Client: My target is a growth inhibitor protein from the Bacteroidota/Chlorobiota group: MTNYKFGDVVLVAFPFTNLTKAKKRPALVLLDSKDDDIITCRITSQICNSKYDITISNWTHCGLLSPSWIRLHKIATIQKNKIDKTLGNLTVTDLIFVKQTINKLIIE

My starting antibody Fv is: VH: EVQLQQSGPELVKPGASVKMSCKASGYTNPYYLMHWVKQKPGQGLEWIGYINIKFDTTKYNEKFKGKATLTSDKSSSTAYMELSSLTSEDSAVYYCARQWDDIYWGQGTLVTVSA VL: DIVMTQSPATLSVTPGDRVSLSCRASQSIGSYLHWYRQKSHESPRLLIKYASQSVSGIPSRFSGSGSGSDFTLSINSVEPEDVGVYYCQNDYSYPWTFGSGTKLEIK

This is the structural model for those sequences.
């Protein structure tokens, strides 16, 4: 059983596309509770500017192919068998902004 | 291009405090950390801490807790560091360094503590 | 704290030489390592980020390699302007820690 950690960037098959094709998207791992599931939030290459969106500083370090954003309010529990592969990790700087934005989101 | 302008050199007496500044200009996004680094003459580099300008939050090297205080003024894009209870061991060049994607360094502020 | 060990302490070279500078971390830091050059009376300048990534405005003769705990900065043809002290830096965890430096001299 593969374990993931906070800050991992993974490629996930999302079933909300039509039945004839699955769409794979990057996601940020927020938590692996060591069961069959992980908690993630969405990563997109579409420009986003809400107070819950974070610009990824070094998307190449994360294994991403283009400038990308983390959508912290787009949280989902994903089964581990939906994870295609690990793409990379966020930088320490990006992790600081993720943590501090989550704090603002939950607390105020 | 990002530029960091630090305040000028300080000559101070033991036991005093000094507050120095680091102003960011040029192309700057709101998602960066301002780090502070000490370098004694002819010696290596020692990290003091950072301030997150956006959230006004700090992290300190344990060695500098109680010695250094990091603050910022978001409206002027300026970070500050205050050093208290100065001794000769505090004589050094102090750099600010802005980190987001790349890391850009200021020119340094020389602090000389002299009896 | 993660200890960064650099070698050699001093390196004397002739312009045009290919040189390699070594940095070892006391534990695995993945690729969270940066290289700097500090010229006399100047601030450090970032040369290589995240072990091997290029930095805008830095000559292509500078390259980095390694991951985990062993890292190398290479200069494929040293120029006189490359005189200075080279530092590696841990960015895996806080505190930031720096090596003691490698002094590059031109003879």
């Amino acid at each position: 059983m593969t374990n993931y950690k906070f800050g991992d960037v993974v490629l996930v098959a999302f079933p909300f596309t039509n039945l004839t094709k699955a769409k794979k998207r990057p996601a940020l791992v927020l938590l692996d509770s060591k069961d069959d599931d992980i908690i993630t939030c969405r990563i997109t290459s579409q420009i986003c500017n809400s107070k819950y969106d974070i610009t990824i500083s070094n998307w190449t370090h994360c294994g991403l192919l283009s400038p990308s954003w983390i959508r912290l309010h787009k949280i989902a529990t994903i089964q581990k068998n939906k994870i295609d592969k690990t793409l990379g990790n966020l930088t320490v700087t990006d992790l600081i902004f993720v943590k501090q934005t989550i704090n603002k989101l939950i607390i105020e | 291009e990002v530029q960091l302008q630090q305040s000028g050199p300080e000559l101070v007496k033991p036991g005093a405090s000094v507050k120095m500044s680091c102003k960011a200009s040029g192309y700057t996004n709101p998602y960066y950390l301002m780090h502070w680094v000490k370098q004694k003459p002819g010696q290596g580099l020692e990290w003091i801490g950072y301030i997150n300008i956006k959230f006004d939050t700090t992290k300190y090297n344990e060695k500098f807790k109680g010695k250094a205080t990091l603050t910022s003024d978001k409206s002027s894009s300026t970070a500050y560091m205050e050093l208290s209870s100065l001794t000769s061991e505090d004589s050094a060049v102090y750099y600010c360094a802005r980190q987001w994607d790349d890391i850009y360094w200021g020119q340094g502020t020389l602090v000389t503590v002299s009896a | 704290d993660i200890v960064m060990t650099q070698s050699p302490a001093t390196l004397s070279v002739t312009p045009g030489d290919r040189v390699s500078l070594s940095c070892r971390a006391s534990q695995s830091i993945g690729s969270y390592l940066h290289w700097y050059r500090q010229k006399s009376h100047e601030s450090p300048r970032l040369l290589i980020k995240y072990a091997s990534q290029s930095v805008s405005g830095i000559p292509s003769r500078f390259s980095g390699s390694g991951s985990g705990s062993d890292f190398t900065l290479s200069i494929n043809s040293v120029e006189p302007e490359d005189v200075g002290v080279y530092y590696c830096q841990n960015d895996y965890s806080y505190p930031w820690t720096f090596g003691s430096g490698t002094k590059l001299e031109i003879k």

How does it sit?

Consultant: The heavy chain covers a helical face bearing Thr93, Ile96, Phe97 and Gln100, and its CDR-H3 reaches Thr55 and Ser57. The light chain meets Asn58, His61, Thr91 and Val92. Antibody residues carry H: or L: and are numbered sequentially along each chain; target residues have no prefix. Every structure and outcome here is a prediction, with no measurement behind it.

Client: H:Asn52 and H:Thr57 in CDR-H2 both hydrogen-bond to Gln100, and H:Asn52 also lies against Phe97. H:Ile53 has no steady contact. Does H:Asn52→Val/H:Ile53→Leu/H:Thr57→Asp gain or lose affinity?

Consultant: It loses a great deal of predicted affinity, so the start remains the parent, our best so far. The mutant has no reliable pose. A new charge beside this largely greasy helix may be costly, but the swaps can't be separated.

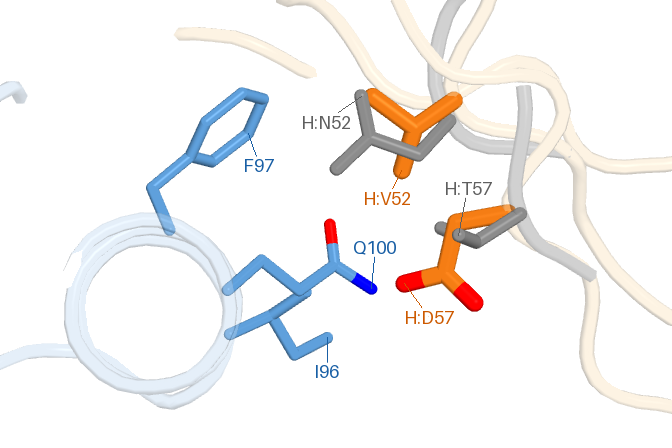
H:Asn52→Val/H:Thr57→Asp overlaid on the parent's pose near Phe97 and Gln100, with old side chains gray, new ones orange and target residues blue. Each close-up shows one of several predicted models, with close polar atoms joined by dashes; some don't hold up in repeat predictions, and the text doesn't count them.

Client: L:Tyr32 rests on His61, Thr91 and Val92 and bonds to the Leu90 backbone, while L:Tyr94 covers Val92 and Ile96. H:Asn52→Ser/L:Tyr32→Glu/L:Tyr94→Phe: good idea or bad?

Consultant: Good idea: predicted affinity rises, and this becomes the parent. L:Glu32 hydrogen-bonds to His61 and Asn89, H:Ser52 only grazes the helix, and the H:Trp100 backbone gains a bond to Ser57. L:Phe94 keeps both hydrophobic partners, which plausibly have no use for a hydroxyl. No single swap can claim the gain.

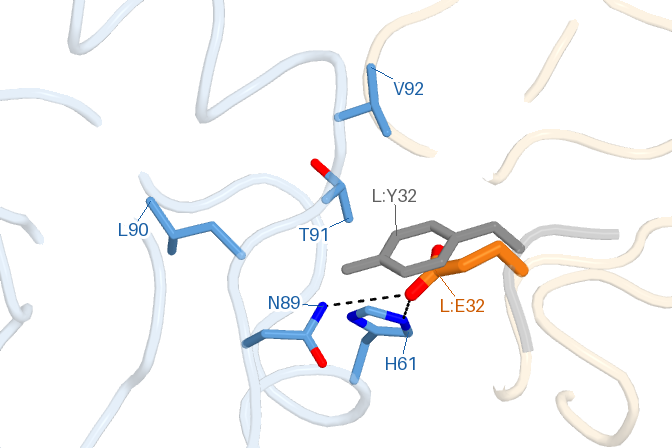
L:Tyr32→Glu with His61, Asn89 and Val92.

Client: H:Tyr32 in CDR-H1 just brushes Phe97. Does H:Tyr32→Trp make a better or worse binder?

Consultant: Neither; it is predicted to be comparable, and the parent stays. The larger ring still only brushes Phe97, so it seems to add little. H:Trp100 loses its bond to Ser57.

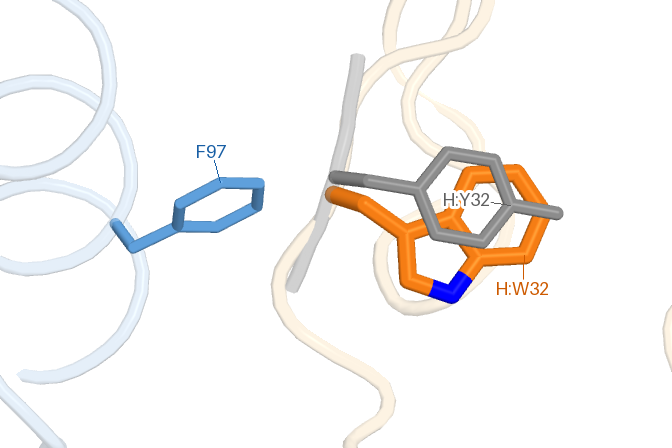
H:Tyr32→Trp beside Phe97.

Client: H:Phe55 lies across Phe97, Gln100 and Lys104, and H:Thr57 bonds to Gln100. L:Gln53 bonds to Asn58 and touches Thr60. What does H:Phe55→Tyr/H:Thr57→Ile/L:Gln53→Ala do to affinity?

Consultant: Computed affinity falls sharply, so we keep the parent. H:Tyr55 finds a hydrogen bond to Thr101 and H:Ile57 leans on Gln100, but L:Ala53 reaches nothing, and H:Asp101 also loses its bond to Asn58. Leaving that amide without two partners may explain the drop.

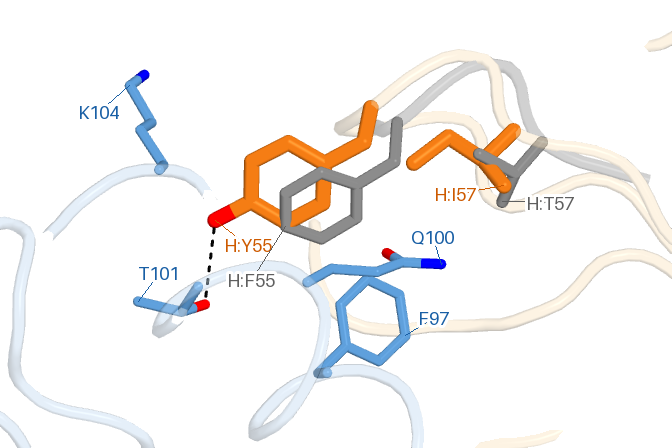
H:Phe55→Tyr/H:Thr57→Ile with Phe97, Gln100 and Thr101.

Client: H:Leu33 sits on Thr93 and Phe97, while L:Ser31 skims His61. Is H:Tyr32→Trp/H:Leu33→Met/L:Ser31→Asn a good idea?

Consultant: A bad one: modelled binding drops steeply, and the parent stands. L:Asn31 bonds to His61, but H:Met33 trades Phe97 for Ile96. Since H:Trp32 alone is neutral, suspicion falls on the other two; branched leucine may fit the helix better than flexible methionine.

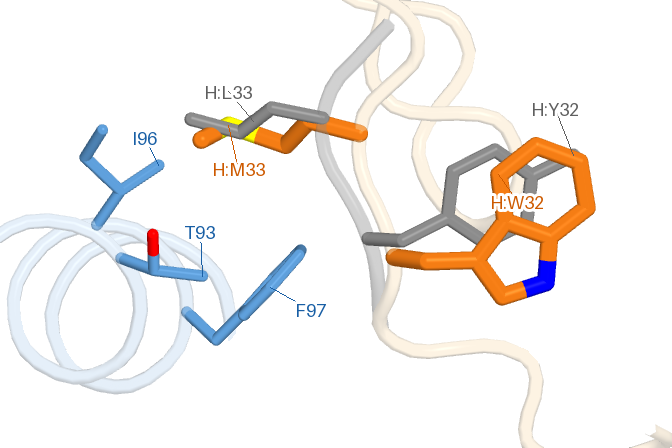
H:Leu33→Met/H:Tyr32→Trp with Thr93, Ile96 and Phe97.

Client: L:Tyr92 in CDR-L3 hardly reaches Val92. Better or worse with L:Tyr92→Lys?

Consultant: A better binder, by prediction, and our new parent. The lysine hardly reaches Val92 either, and H:Thr57 loses its bond to Gln100. The contacts don't explain this gain.

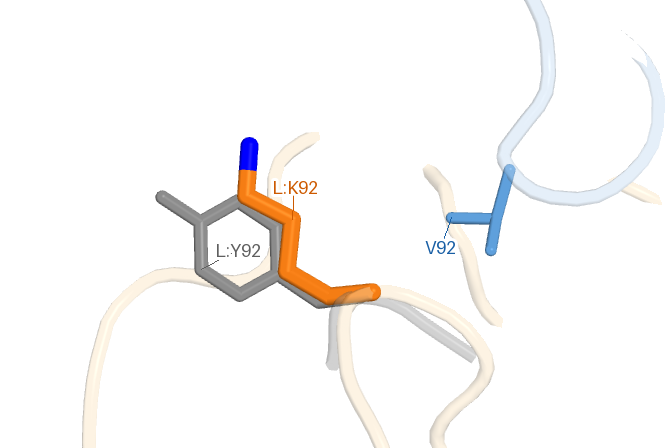
L:Tyr92→Lys near Val92.

Client: H:Asp101 in CDR-H3 rests against Ser57 and bonds to Asn58. Does H:Asp101→Ser gain or lose affinity?

Consultant: It loses predicted affinity and is set aside. Serine bonds to the Ser57 backbone but misses Asn58, and the bonds from H:Trp100 to Ser57 and L:Glu32 to Asn89 disappear. This lone swap suggests that aspartate's reach and hydrogen-bond acceptors suit the polar loop.

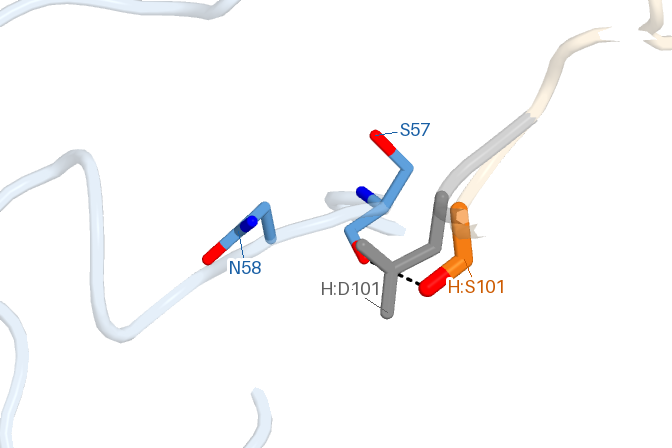
H:Asp101→Ser with Ser57 and Asn58.

Client: L:Glu32 bonds to His61 and Asn89. Is reverting with L:Glu32→Tyr a good idea or a bad one?

Consultant: Neither, really. Modelled binding holds steady, so the glutamate stays. Tyrosine recovers its packing on His61, Thr91 and Val92 and its bond to the Leu90 backbone, while H:Thr57 bonds to Gln100 and L:Ser31 to His61. Apparently either polar bonding or ring packing serves here.

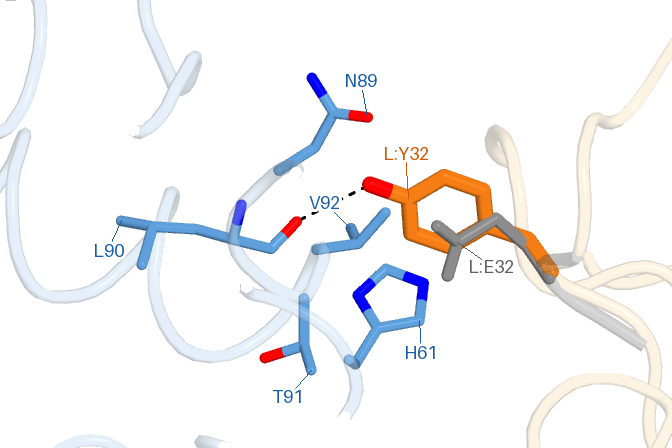
L:Glu32→Tyr with His61, Leu90, Thr91 and Val92.

Client: H:Leu33 now spans Thr93, Ile96 and Phe97, H:Tyr50 covers Ile96, and L:Ser31 skims His61. How does H:Leu33→Met/H:Tyr50→Ser/L:Ser31→Leu compare?

Consultant: A much worse binder is predicted, and the parent is unchanged. H:Met33 gives up Thr93, and neither H:Ser50 nor L:Leu31 holds a contact. Replacing a ring with serine probably leaves hydrophobic Ile96 poorly covered.

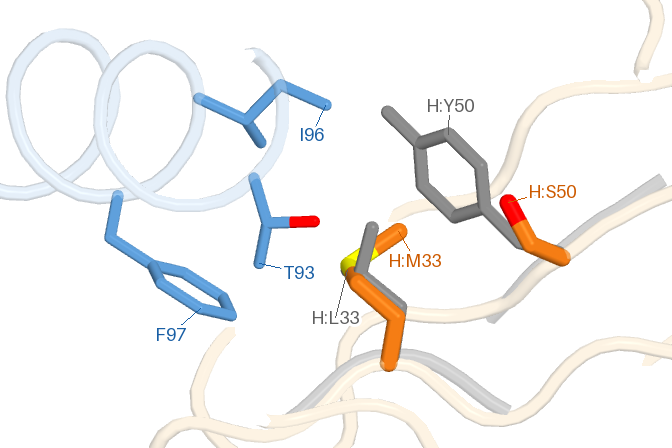
H:Leu33→Met/H:Tyr50→Ser with Thr93, Ile96 and Phe97.

Client: H:Tyr31 meets Phe97, H:Trp100 lies on Thr55 and Ser57, and L:Phe94 covers Val92 and Ile96. Gain or loss for H:Tyr31→His/H:Trp100→Tyr/L:Phe94→Gly?

Consultant: A loss of expected affinity, so none is kept. H:His31 retains Phe97, H:Tyr100 exchanges Thr55 for Phe97, and L:Gly94 leaves Ile96. H:Leu33 also slips off Phe97, and H:Gln99 loses its bond to Thr93. Smaller side chains probably loosen the fit.

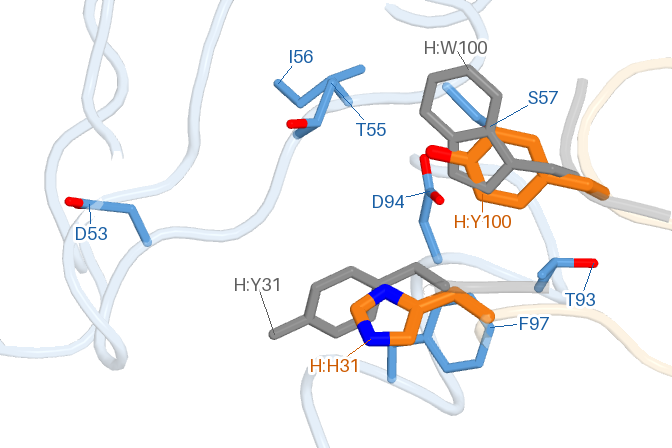
H:Trp100→Tyr/H:Tyr31→His with Thr55, Ser57 and Phe97.

Client: H:Tyr31 and H:Phe55 both press on Phe97, the latter also on Gln100, with H:Tyr32 at the fringe. H:Tyr31→His/H:Tyr32→Asn/H:Phe55→Met: good idea or bad?

Consultant: Bad idea; predicted binding drops and we keep the parent. All three retain their partners, so the contacts offer no clear cause. More polar residues around Phe97 may simply bury it less well.

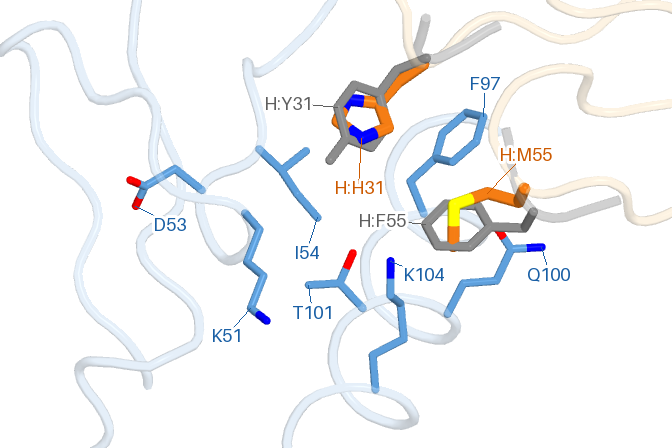
H:Phe55→Met/H:Tyr31→His with Phe97 and Gln100.

Client: L:Tyr50 in CDR-L2 spreads over Asn58, His61 and Thr91. With H:Phe55 on Phe97 and L:Phe94 on Ile96, is H:Phe55→Tyr/L:Tyr50→Thr/L:Phe94→Ile better or worse?

Consultant: Far worse in the prediction, and it is discarded. No dependable pose emerges to show new contacts. Removing two broad light-chain rings could be responsible, though H:Tyr55 has now appeared in two poor mutants.

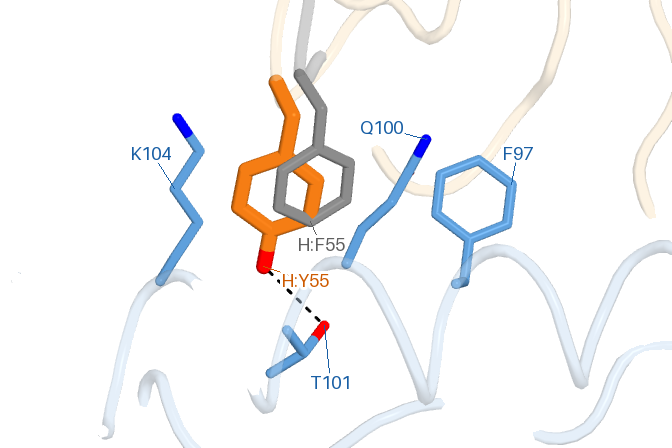
H:Phe55→Tyr with Phe97, Gln100 and Thr101.

Client: H:Tyr31 holds Phe97, H:Asp101 holds Asn58, and L:Phe94 holds Val92 and Ile96. What happens to affinity with H:Tyr31→Gly/H:Asp101→Lys/L:Phe94→Gln?

Consultant: It is predicted to fall heavily, leaving the parent in place. H:Gly31 and L:Gln94 scarcely meet those partners. H:Lys101 touches Ser57 but makes no bond to Asn58, and L:Glu32 loses Asn89. Hydrophobic cover and polar anchoring seem to suffer together.

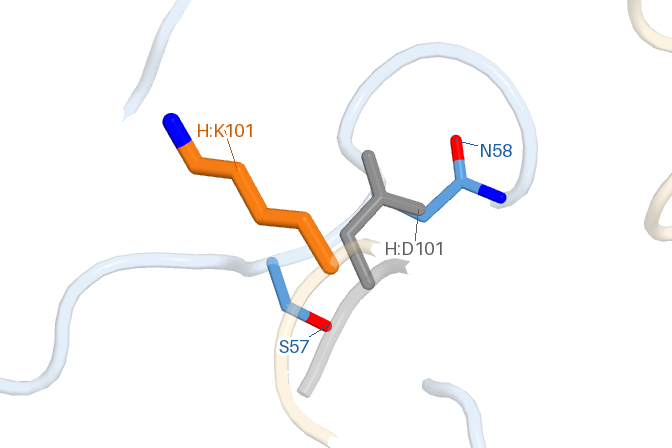
H:Asp101→Lys with Ser57 and Asn58.

Client: Framework residue L:Lys49 grazes Asn58, while H:Tyr31 and H:Phe55 flank Phe97. Is H:Tyr31→Ala/H:Phe55→Arg/L:Lys49→Phe a good idea?

Consultant: No, computed binding drops a long way, and the parent stays. H:Ala31 nearly loses Phe97, and H:Arg55 leaves it for Gln100 and Lys104, where like charges probably repel. L:Phe49 remains marginal. H:Thr57 regains its bond to Gln100, but H:Asp101 loses Asn58.

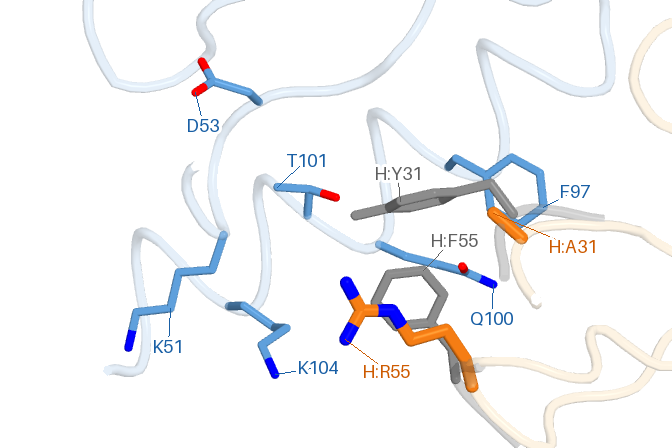
H:Phe55→Arg/H:Tyr31→Ala with Phe97, Gln100 and Lys104.

Client: H:Asp101, L:Tyr50 and L:Gln53 all contact Asn58. Does H:Asp101→Lys/L:Tyr50→Arg/L:Gln53→Pro give a better or worse binder?

Consultant: A far worse one is predicted, so it goes no further. L:Arg50 bonds to Ser57, H:Lys101 just grazes Thr55, and L:Pro53 has no stable partner. The whole pose shifts, taking H:Tyr31 and H:Phe55 off Phe97. The contacts around Asn58 may help position the antibody.

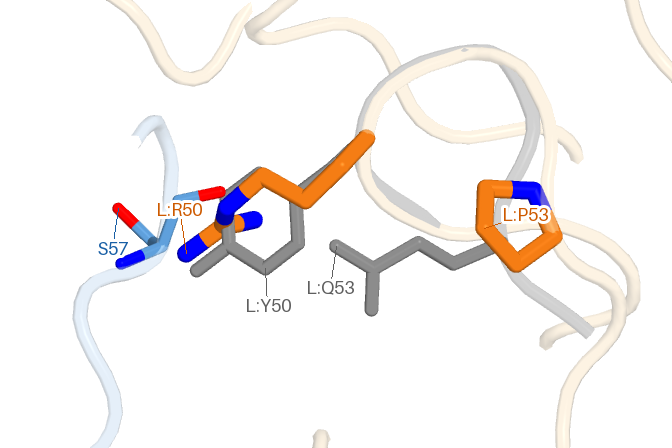
L:Tyr50→Arg/L:Gln53→Pro near Ser57, with the parent overlaid on the mutant's pose.

Client: H:Ser52 skims Phe97, while H:Lys54 and L:Gly30 have no lasting contact. Gain or loss for H:Ser52→Val/H:Lys54→Tyr/L:Gly30→Ser?

Consultant: Neither; predicted affinity is conserved and we keep the parent. H:Val52 settles against Phe97 and H:Thr57 bonds to Gln100, while the other two stay clear of the target. Valine is tolerated here, so it probably wasn't the first mutant's main problem.

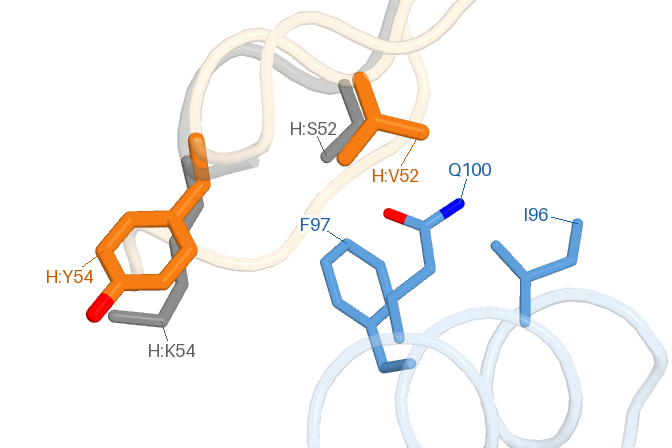
H:Ser52→Val/H:Lys54→Tyr with Phe97 and Gln100.

Client: H:Tyr31 lies on Phe97, H:Ser52 skims it, and L:Asp91 brushes Val92. H:Tyr31→Leu/H:Ser52→Leu/L:Asp91→Glu: good idea or bad?

Consultant: Good idea; modelled affinity rises and this becomes the parent. H:Leu31 spans Ile54 and Phe97, H:Leu52 meets Phe97 and Gln100, and L:Glu91 stays peripheral. H:Trp100 gains Phe97, H:Gln99 packs against Thr93, and H:Phe55 moves from Phe97 to Leu105, though L:Glu32 loses Asn89. Enclosing Phe97 with leucines is a plausible cause, but neither is tested alone.

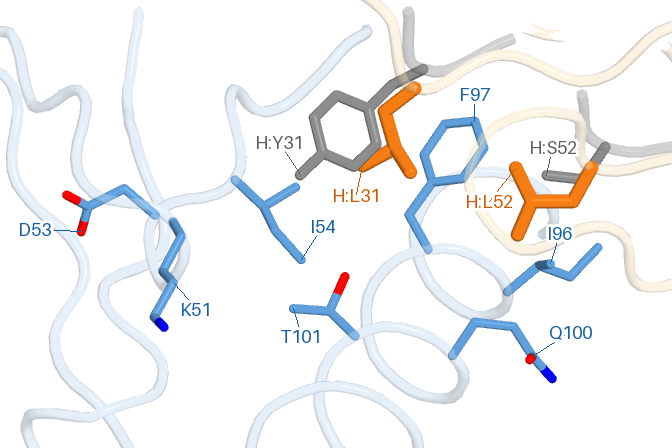
H:Tyr31→Leu/H:Ser52→Leu with Ile54, Phe97 and Gln100.

Client: Which design is best overall?

Consultant: That last mutant, which has a confident modelled interface and is predicted to bind far better than the start. It carries H:Tyr31→Leu/H:Asn52→Leu/L:Tyr32→Glu/L:Asp91→Glu/L:Tyr92→Lys/L:Tyr94→Phe.

Its sequence is: VH: EVQLQQSGPELVKPGASVKMSCKASGYTNPLYLMHWVKQKPGQGLEWIGYILIKFDTTKYNEKFKGKATLTSDKSSSTAYMELSSLTSEDSAVYYCARQWDDIYWGQGTLVTVSA VL: DIVMTQSPATLSVTPGDRVSLSCRASQSIGSELHWYRQKSHESPRLLIKYASQSVSGIPSRFSGSGSGSDFTLSINSVEPEDVGVYYCQNEKSFPWTFGSGTKLEIK

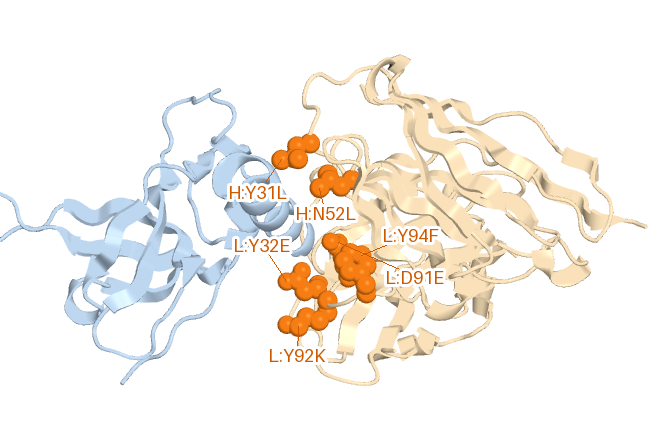
The final complex, with the target pale blue, the binder pale orange and side chains that differ from the start as orange spheres.

Client: So what does this target want from a binder?

Consultant: The predictions favor hydrophobic cover on the helix: leucines at H:31, H:33 and H:52 around Phe97, H:Trp100 bridging to Thr55 and Ser57, H:Tyr50 and L:Phe94 over Ile96, and H:Phe55 toward Leu105. Hydrogen bonds to Gln100 look dispensable.

Around Asn58 they favor polar partners, H:Asp101 and L:Gln53, with the L:Tyr50 ring alongside. L:32 accepts glutamate or tyrosine, and lysine beats tyrosine at L:92 for reasons unclear.

They disfavor serine at H:101 and, judging only from combined swaps, tiny side chains over Phe97 or Ile96, methionine at H:33, positive charge facing Lys104, and stripping Asn58 of its partners.